The target was a response regulator from the Parcubacteria group, possibly a single domain of it: MNTKVKILIIEDDKDQIFMYRFKFEKEGFAFFSARTGAEGIKTAKTEKPDLILLDLILINESGVDILEKLKADEAVKNIPVIILTNLAKKELKARAQELGIVDFIIKTQILPAELVARVKKALKI

The starting binder was a nanobody (VHH): QVQLQESGGGLVQAGGSLRLSCAASGSINSDFSMGWYRQAPGKQRELVAHSLTSGGALYADSVKGRFTISRDNAKNTVYLQMNSLKPEDTAVYYCNAYDGSGGPRGVHYWGQGTQVTVSS

Modelled complex:
């Protein structure tokens, strides 16, 4: 029986989810996705991922609000969060850092293989 | 449910070409990505190419520049044009449809597979 490291992405773009799922599963991770904040928080509680990738840009939602909810919830607040987004506003980055994220990554500045390496570094694996 | 029917596999000499087809039926629509995986004996199934819902394509590094995926949404059919074939491309090729909606893991649908054998 094999216990895989579990990654959750909160991202509303189905093609990006497919691309990241392919890369992470090829690297031996269990990969979960949620297309809304509510689904993301629910999945974080039920699947207990080892790390969350969060896009700040979601349809009809603020990713910072989702991060605040994650960090306020006793069941999931200790799960490390990496922001993965194309939204580069300094104020949002500063707020996310204040909330205790472990990395902030601009999607256009990173290849999927480099993202996997950043996740491994955050998890010290 | 989604049913996938592959065709076009066979035996070909190195340097040759083949074109695979996969017709989908059932509960399929343009929100599914469709594509191809392959499995050689003793190896894990690996992605070859996928036609994404936005119209783009994803290719494994080993096939970039040699294989081309295309999709006819009116026919729910995906095609894989395989050029400059190498013995390393020998495998069972499986059509795949992926529904990323509704759940945290999504759902993969698989065809029965078609054998491609590239002789040296």
């Amino acid at each position: 029986m094999n216990t895989k490291v579990k990654i959750l992405i909160i991202e509303d773009d189905k093609d990006q989810i497919f691309m990241y799922r392919f890369k992470f599963e090829k690297e031996g991770f269990a990969f979960f996705s949620a297309r809304t904040g509510a689904e993301g928080i629910k999945t974080a509680k039920t699947e207990k991922p080892d790390l969350i990738l969060l896009d700040l840009i979601l349809i009809n939602e603020s990713g910072v609000d989702i991060l605040e909810k994650l960090k306020a919830d006793e069941a999931v607040k200790n799960i490390p969060v990496i922001i993965l987004t194309n939204l580069a506003k300094k104020e949002l980055k500063a707020r996310a850092q204040e909330l205790g994220i472990v990395d902030f990554i601009i999607k256009t500045q990173i290849l999927p293989a480099e993202l996997v390496a950043r996740v491994k570094k955050a998890l010290k694996i | 449910q989604v049913q996938l029917q592959e065709s076009g596999g066979g035996l070909v000499q190195a340097g040759g070409s083949l074109r695979l087809s996969c017709a989908a039926s059932g509960s399929i629509n343009s929100d599914f990505s469709m594509g191809w995986y392959r499995q050689a004996p003793g190896k894990q199934r690996e992605l070859v190419a996928h036609s994404l819902t936005s119209g783009g394509a994803l290719y494994a590094d080993s096939v970039k520049g040699r294989f081309t995926i295309s999709r006819d949404n009116a026919k729910n059919t995906v095609y894989l044009q395989m050029n400059s074939l190498k013995p390393e491309d020998t495998a069972v090729y499986y059509c795949n449809a992926y529904d990323g909606s509704g759940g945290p893991r999504g759902v993969h649908y698989w065809g029965q597979g078609t054998q491609v054998t590239v002789s040296s």

Residues are numbered sequentially along each chain, not by an antibody scheme. The site centred on a target helix bearing the charged Lys14, Asp15 and Arg21 and the aromatic Phe18 and Phe22. The binder's CDR2 covered Asp15 and the two rings, helped by framework residue Leu47. CDR1 met Lys14, while CDR3 reached past Arg21 to the target's Phe32, Ser33 and Thr43. All structures and binding changes were computed from modelled interfaces, not measured. Each mutant was built on and compared with the best design so far, called the template.

G100A added a methyl group at the binder's Gly100, a CDR3 residue with no consistent target contact. The mutation was predicted to stabilize the complex, and the mutant became the template. Ala100 packed against the target's Lys14, and this contact, perhaps with a stiffer loop, apparently outweighed the loss of the salt bridge from binder Asp31 to the same lysine.

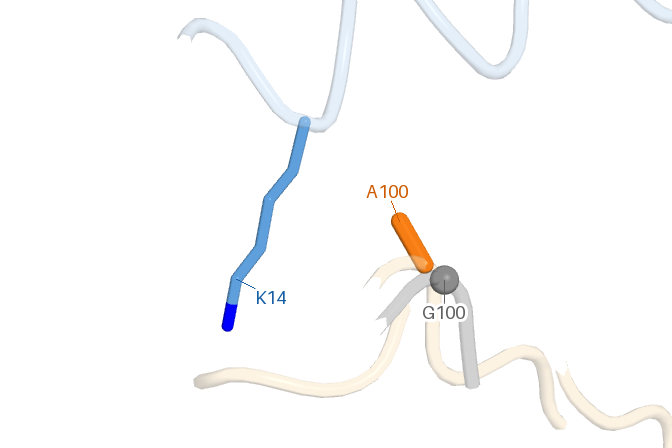
G100A is shown beside target Lys14, with the old residue in gray, the new one in orange and the target in blue. Each close-up shows one of several predicted models, with close polar atoms joined by dashes; some don't hold up in repeat predictions, and the text doesn't count them.

L52I altered CDR2's Leu52, which lay against target Asp15 and Phe18. It was predicted to destabilize the complex severely and was dropped. No reliable binding geometry emerged. Isoleucine matches leucine in size but branches nearer the backbone, suggesting that shape mattered here beyond hydrophobicity.

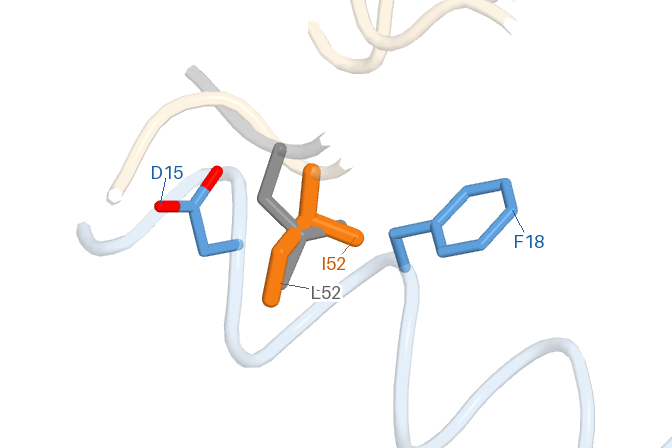
L52I is shown with target Asp15 and Phe18.

In CDR3, G106E replaced a glycine that only grazed the target's Arg21. Strong destabilization was predicted, so the template was kept. The mutant could not be placed with confidence. Although glutamate can pair with arginine, the loop may have needed glycine's flexibility or lacked room for a large side chain.

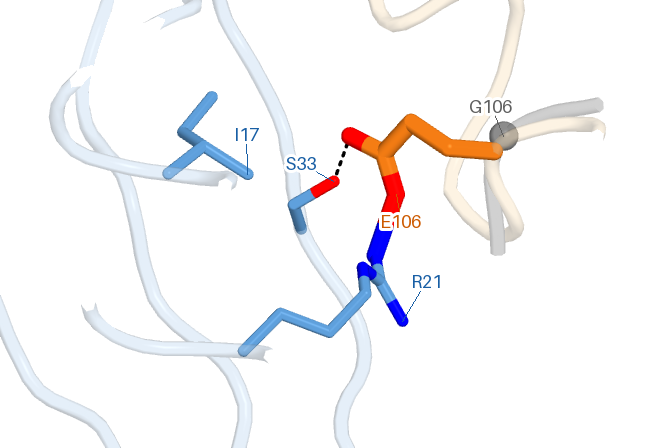
G106E is shown near target Ile17, Arg21 and Ser33.

D31Q+L58F changed CDR1's Asp31, by then in only marginal contact with target Lys14, and CDR2's Leu58, which rested on target Phe18 and Phe22. The pair was predicted to stabilize the complex, and both mutations were carried forward. Gln31 formed a backbone hydrogen bond with Lys14. Phe58 contacted both rings and added target Met19, while binder Leu47 gained contact with Phe18. A larger aromatic side chain plausibly covered this hydrophobic patch better, but neither mutation was tested alone.

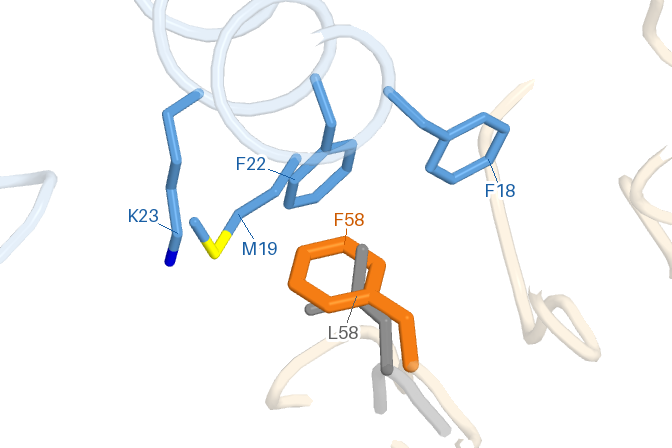
L58F is shown with target Phe18, Met19, Phe22 and Lys23.

L52Y+R105Q replaced both the binder's Leu52, on target Asp15 and Phe18, and CDR3's Arg105, on target Phe32. This combination was predicted to destabilize the complex greatly and was discarded. Its binding geometry was uncertain. Tyrosine may have crowded the helix, though its effect could not be separated from that of the glutamine.

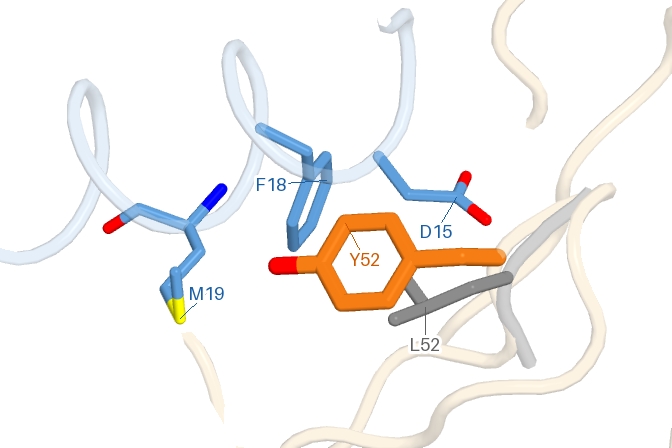
L52Y is shown laid onto the template's pose, with target Asp15, Phe18 and Met19.

T53L removed the hydroxyl of CDR2's Thr53, which held target Asp15 through backbone and side-chain hydrogen bonds. The prediction was a greatly destabilized complex, and threonine stayed. No dependable pose was found, possibly because a nonpolar side chain cannot donate a hydrogen bond to the carboxylate.

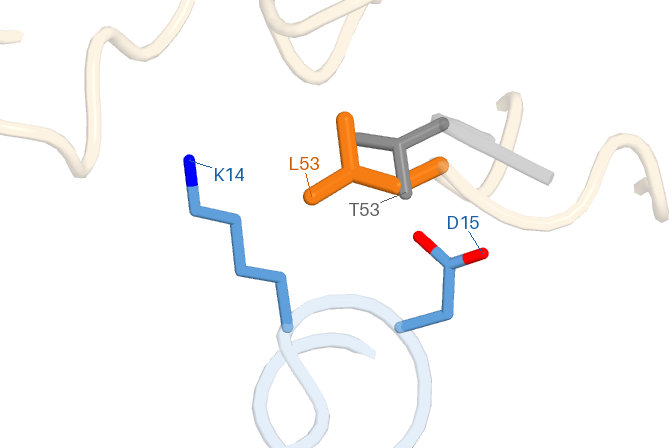
T53L is shown laid onto the template's pose, beside target Lys14 and Asp15.

G103N+P104R changed two neighbours in CDR3. Gly103 merely brushed target Ser33, whereas Pro104 packed against target Phe32 and Thr43 and made backbone hydrogen bonds with Arg21 and Ser33. Together the mutations were predicted to destabilize the complex sharply, and neither was kept. The interface could not be modelled reliably. Glycine and proline may have shaped the turn that aligned the loop with the target's strand, but either mutation could have been responsible.

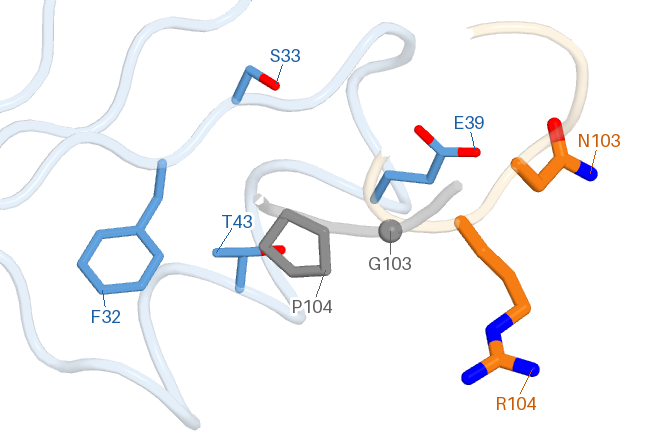
G103N+P104R is shown laid onto the template's pose, with target Phe32, Ser33, Glu39 and Thr43.

T53R put a positive charge in place of the binder threonine that hydrogen-bonded to target Asp15. It was predicted to destabilize the complex strongly and was rejected. Arg53 kept the backbone hydrogen bond but lost the side-chain one and formed no salt bridge. Contact with target Met19 also passed from binder Phe58 to Leu52. Taken with T53L, this suggested that Asp15 was better served by a short, well-placed hydroxyl than by a long side chain, even an oppositely charged one.

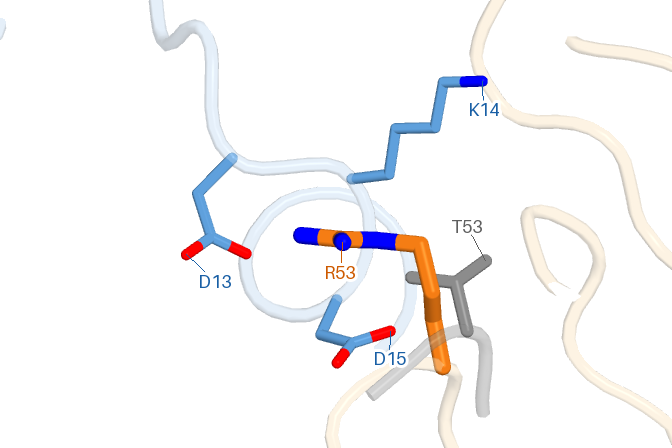
T53R is shown with target Asp13, Lys14 and Asp15.

H108N exchanged CDR3's His108, which had no lasting contact with the target, for a smaller polar residue. Predicted to stabilize the complex, it entered the template. Asn108 made no steady contact either, so the interface contacts did not explain the gain.

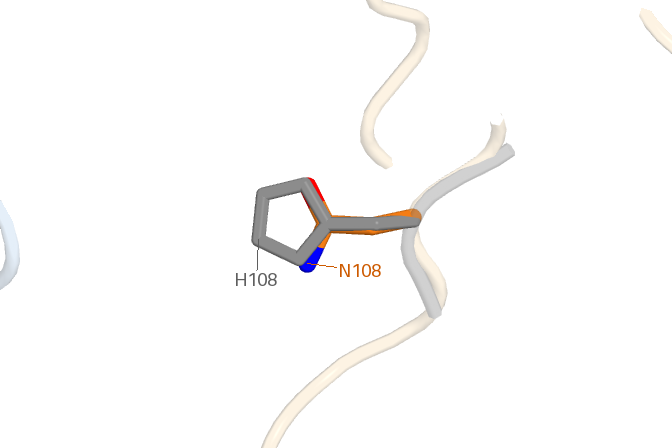
H108N is shown with no target residue close enough to be drawn.

R105F offered an aromatic ring where binder Arg105 leaned on target Phe32. The complex was predicted to be destabilized, and arginine was retained. Phe105 still packed against Phe32, but binder Gln31 lost a hydrogen bond to target Lys14, and binder Tyr98 no longer packed against target Arg21. The ring may have shifted how the binder sat without gaining a new partner.

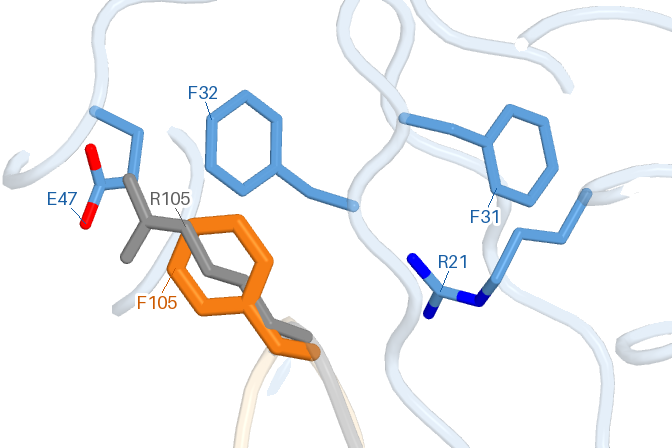
R105F is shown with target Arg21, Phe31, Phe32 and Glu47.

L52F enlarged the CDR2 leucine lying on target Asp15 and Phe18. A large destabilization was predicted, leaving the template unchanged. Phe52 kept both contacts, but binder Gln31 lost its hydrogen bonds to target Lys14, and binder Phe58 came away from Phe18. The extra bulk probably displaced other parts of the interface, consistent with a close fit around leucine.

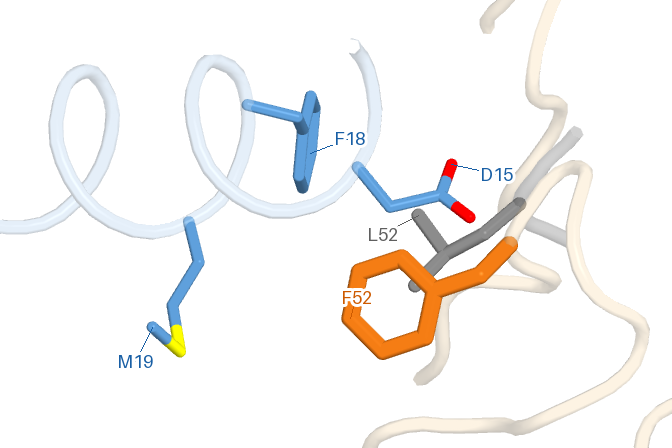
L52F is shown with target Asp15, Phe18 and Met19.

H50Y placed a larger ring at CDR2's His50, which abutted target Phe18. This mutation was predicted to destabilize the complex severely and was set aside. It yielded no trustworthy pose, perhaps because tyrosine was too long for a spot where several binder side chains converged on Phe18.

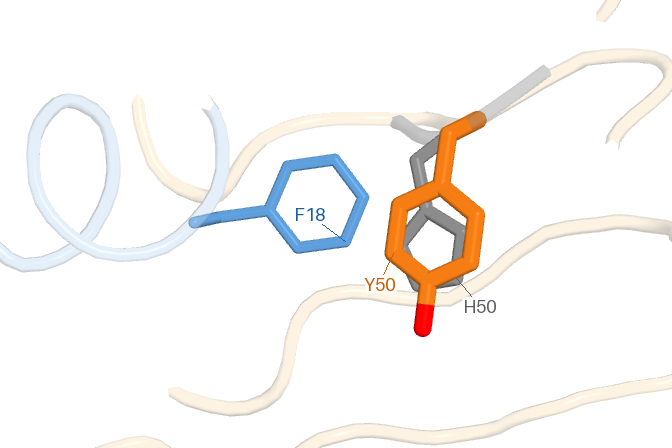
H50Y is shown with target Phe18.

Y98L shortened CDR3's Tyr98, which packed against target Phe18 and Arg21 and hydrogen-bonded to the latter. The complex was predicted to be heavily destabilized, so tyrosine remained. Leu98 still touched Phe18 but lost all contact with Arg21, suggesting that a large aromatic side chain was needed to span the two.

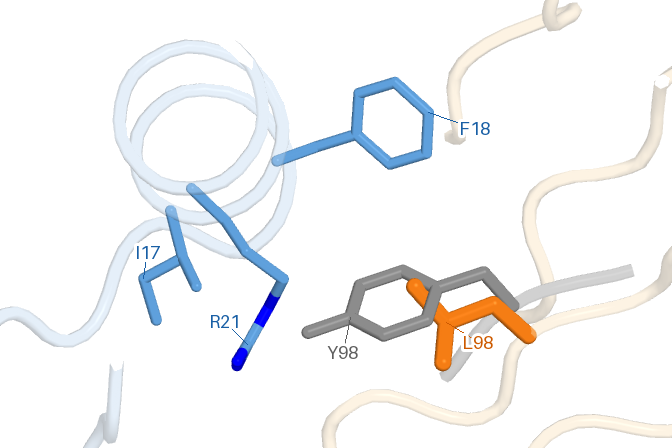
Y98L is shown with target Ile17, Phe18 and Arg21.

H50T substituted a small, branched residue for the binder histidine next to target Phe18. It was predicted to destabilize the complex greatly and was not adopted. Thr50 still reached Phe18, but binder Phe58 lost both target Phe18 and Met19, and binder Gln31 lost a hydrogen bond to target Lys14. With larger and smaller replacements both disfavoured, histidine seemed to have the size and shape to support the surrounding packing.

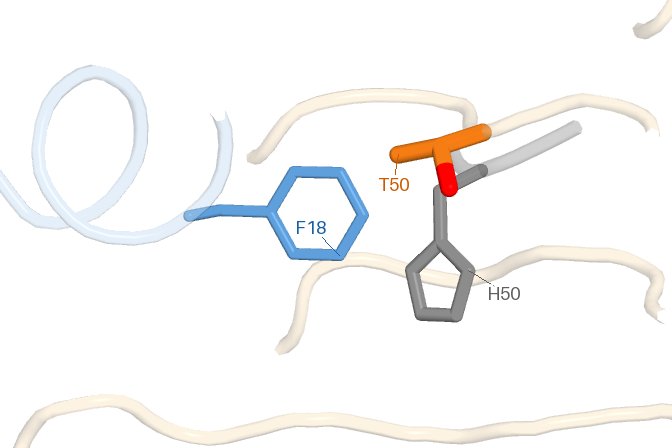
H50T is shown with target Phe18.

S101N lengthened CDR3's Ser101, which in the template hydrogen-bonded to target Lys14 and Arg35. Predicted stability was essentially unchanged, and serine was kept. Asn101 packed against both residues but hydrogen-bonded only to Arg35, so the added packing may have offset the lost bond.

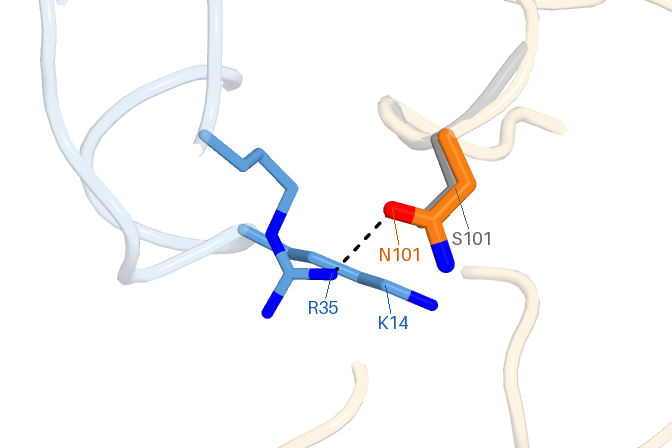
S101N is shown with target Lys14 and Arg35.

Y98W introduced an indole where binder Tyr98 bridged target Phe18 and Arg21 and hydrogen-bonded to the arginine. The mutation was predicted neither to stabilize nor to destabilize the complex appreciably, and the template stood. Trp98 lost the hydrogen bond, kept both packing contacts and added target Ile17. Set beside Y98L, this implied that the bond was dispensable if a broad ring covered the patch.

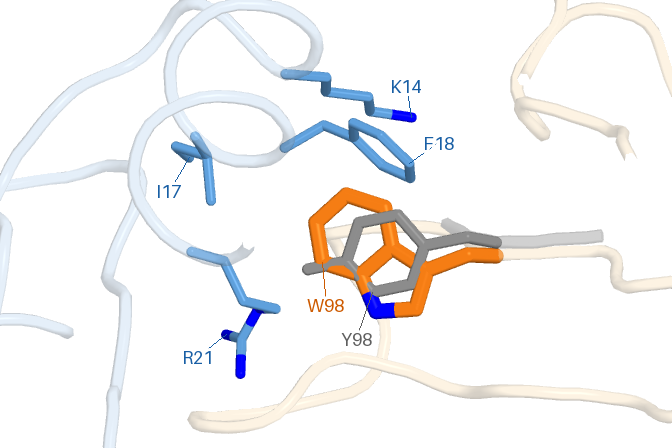
Y98W is shown with target Lys14, Ile17, Phe18 and Arg21.

The best design overall carried D31Q+L58F+G100A+H108N: QVQLQESGGGLVQAGGSLRLSCAASGSINSQFSMGWYRQAPGKQRELVAHSLTSGGAFYADSVKGRFTISRDNAKNTVYLQMNSLKPEDTAVYYCNAYDASGGPRGVNYWGQGTQVTVSS

Its interface was modelled with confidence, and its complex was predicted to be far more stable than that of the starting nanobody.

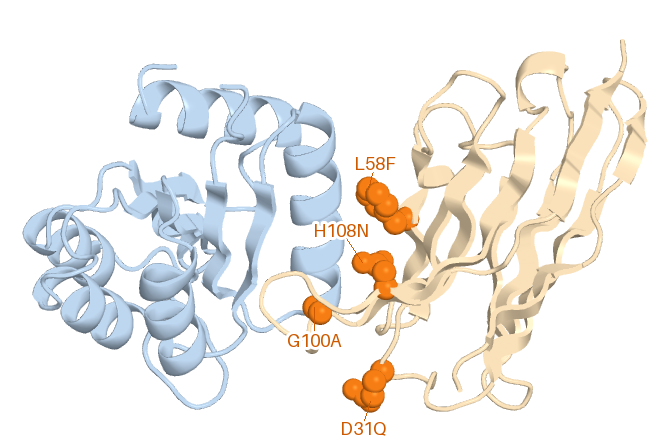
The final complex is shown with the target in pale blue, the binder in pale orange and the side chains changed by D31Q+L58F+G100A+H108N as orange spheres.

Overall, the predictions favoured a binder that closely enclosed the target's Phe18 and the adjoining Met19 and Phe22. On the binder, this meant leucines at 47 and 52, histidine at 50, phenylalanine at 58 (tested only together with Gln31), and tyrosine or tryptophan at 98 to extend to target Arg21. Target Asp15 was paired with the short hydroxyl side chains of binder Thr53 and Ser54. Target Lys14 received hydrogen bonds from binder Gln31 and Ser101, a salt bridge from Asp99 and a small nonpolar contact from Ala100. Along the target's strand, binder Pro104 paired backbones with Ser33 and, with Arg105, covered Phe32. Asparagine was preferred to histidine at binder position 108, for no evident reason.

The predictions argued against reshaping or resizing the binder's His50 and Leu52, replacing Thr53 with a long side chain, shrinking Tyr98 to leucine, or introducing phenylalanine at 105 or glutamate at 106. They also favoured leaving the Gly103–Pro104 pair intact. Placing an opposite charge or an aromatic ring near a likely partner was not enough, and the design fared best when new contacts left the packing around target Phe18 and the hydrogen bonds to Asp15 in place.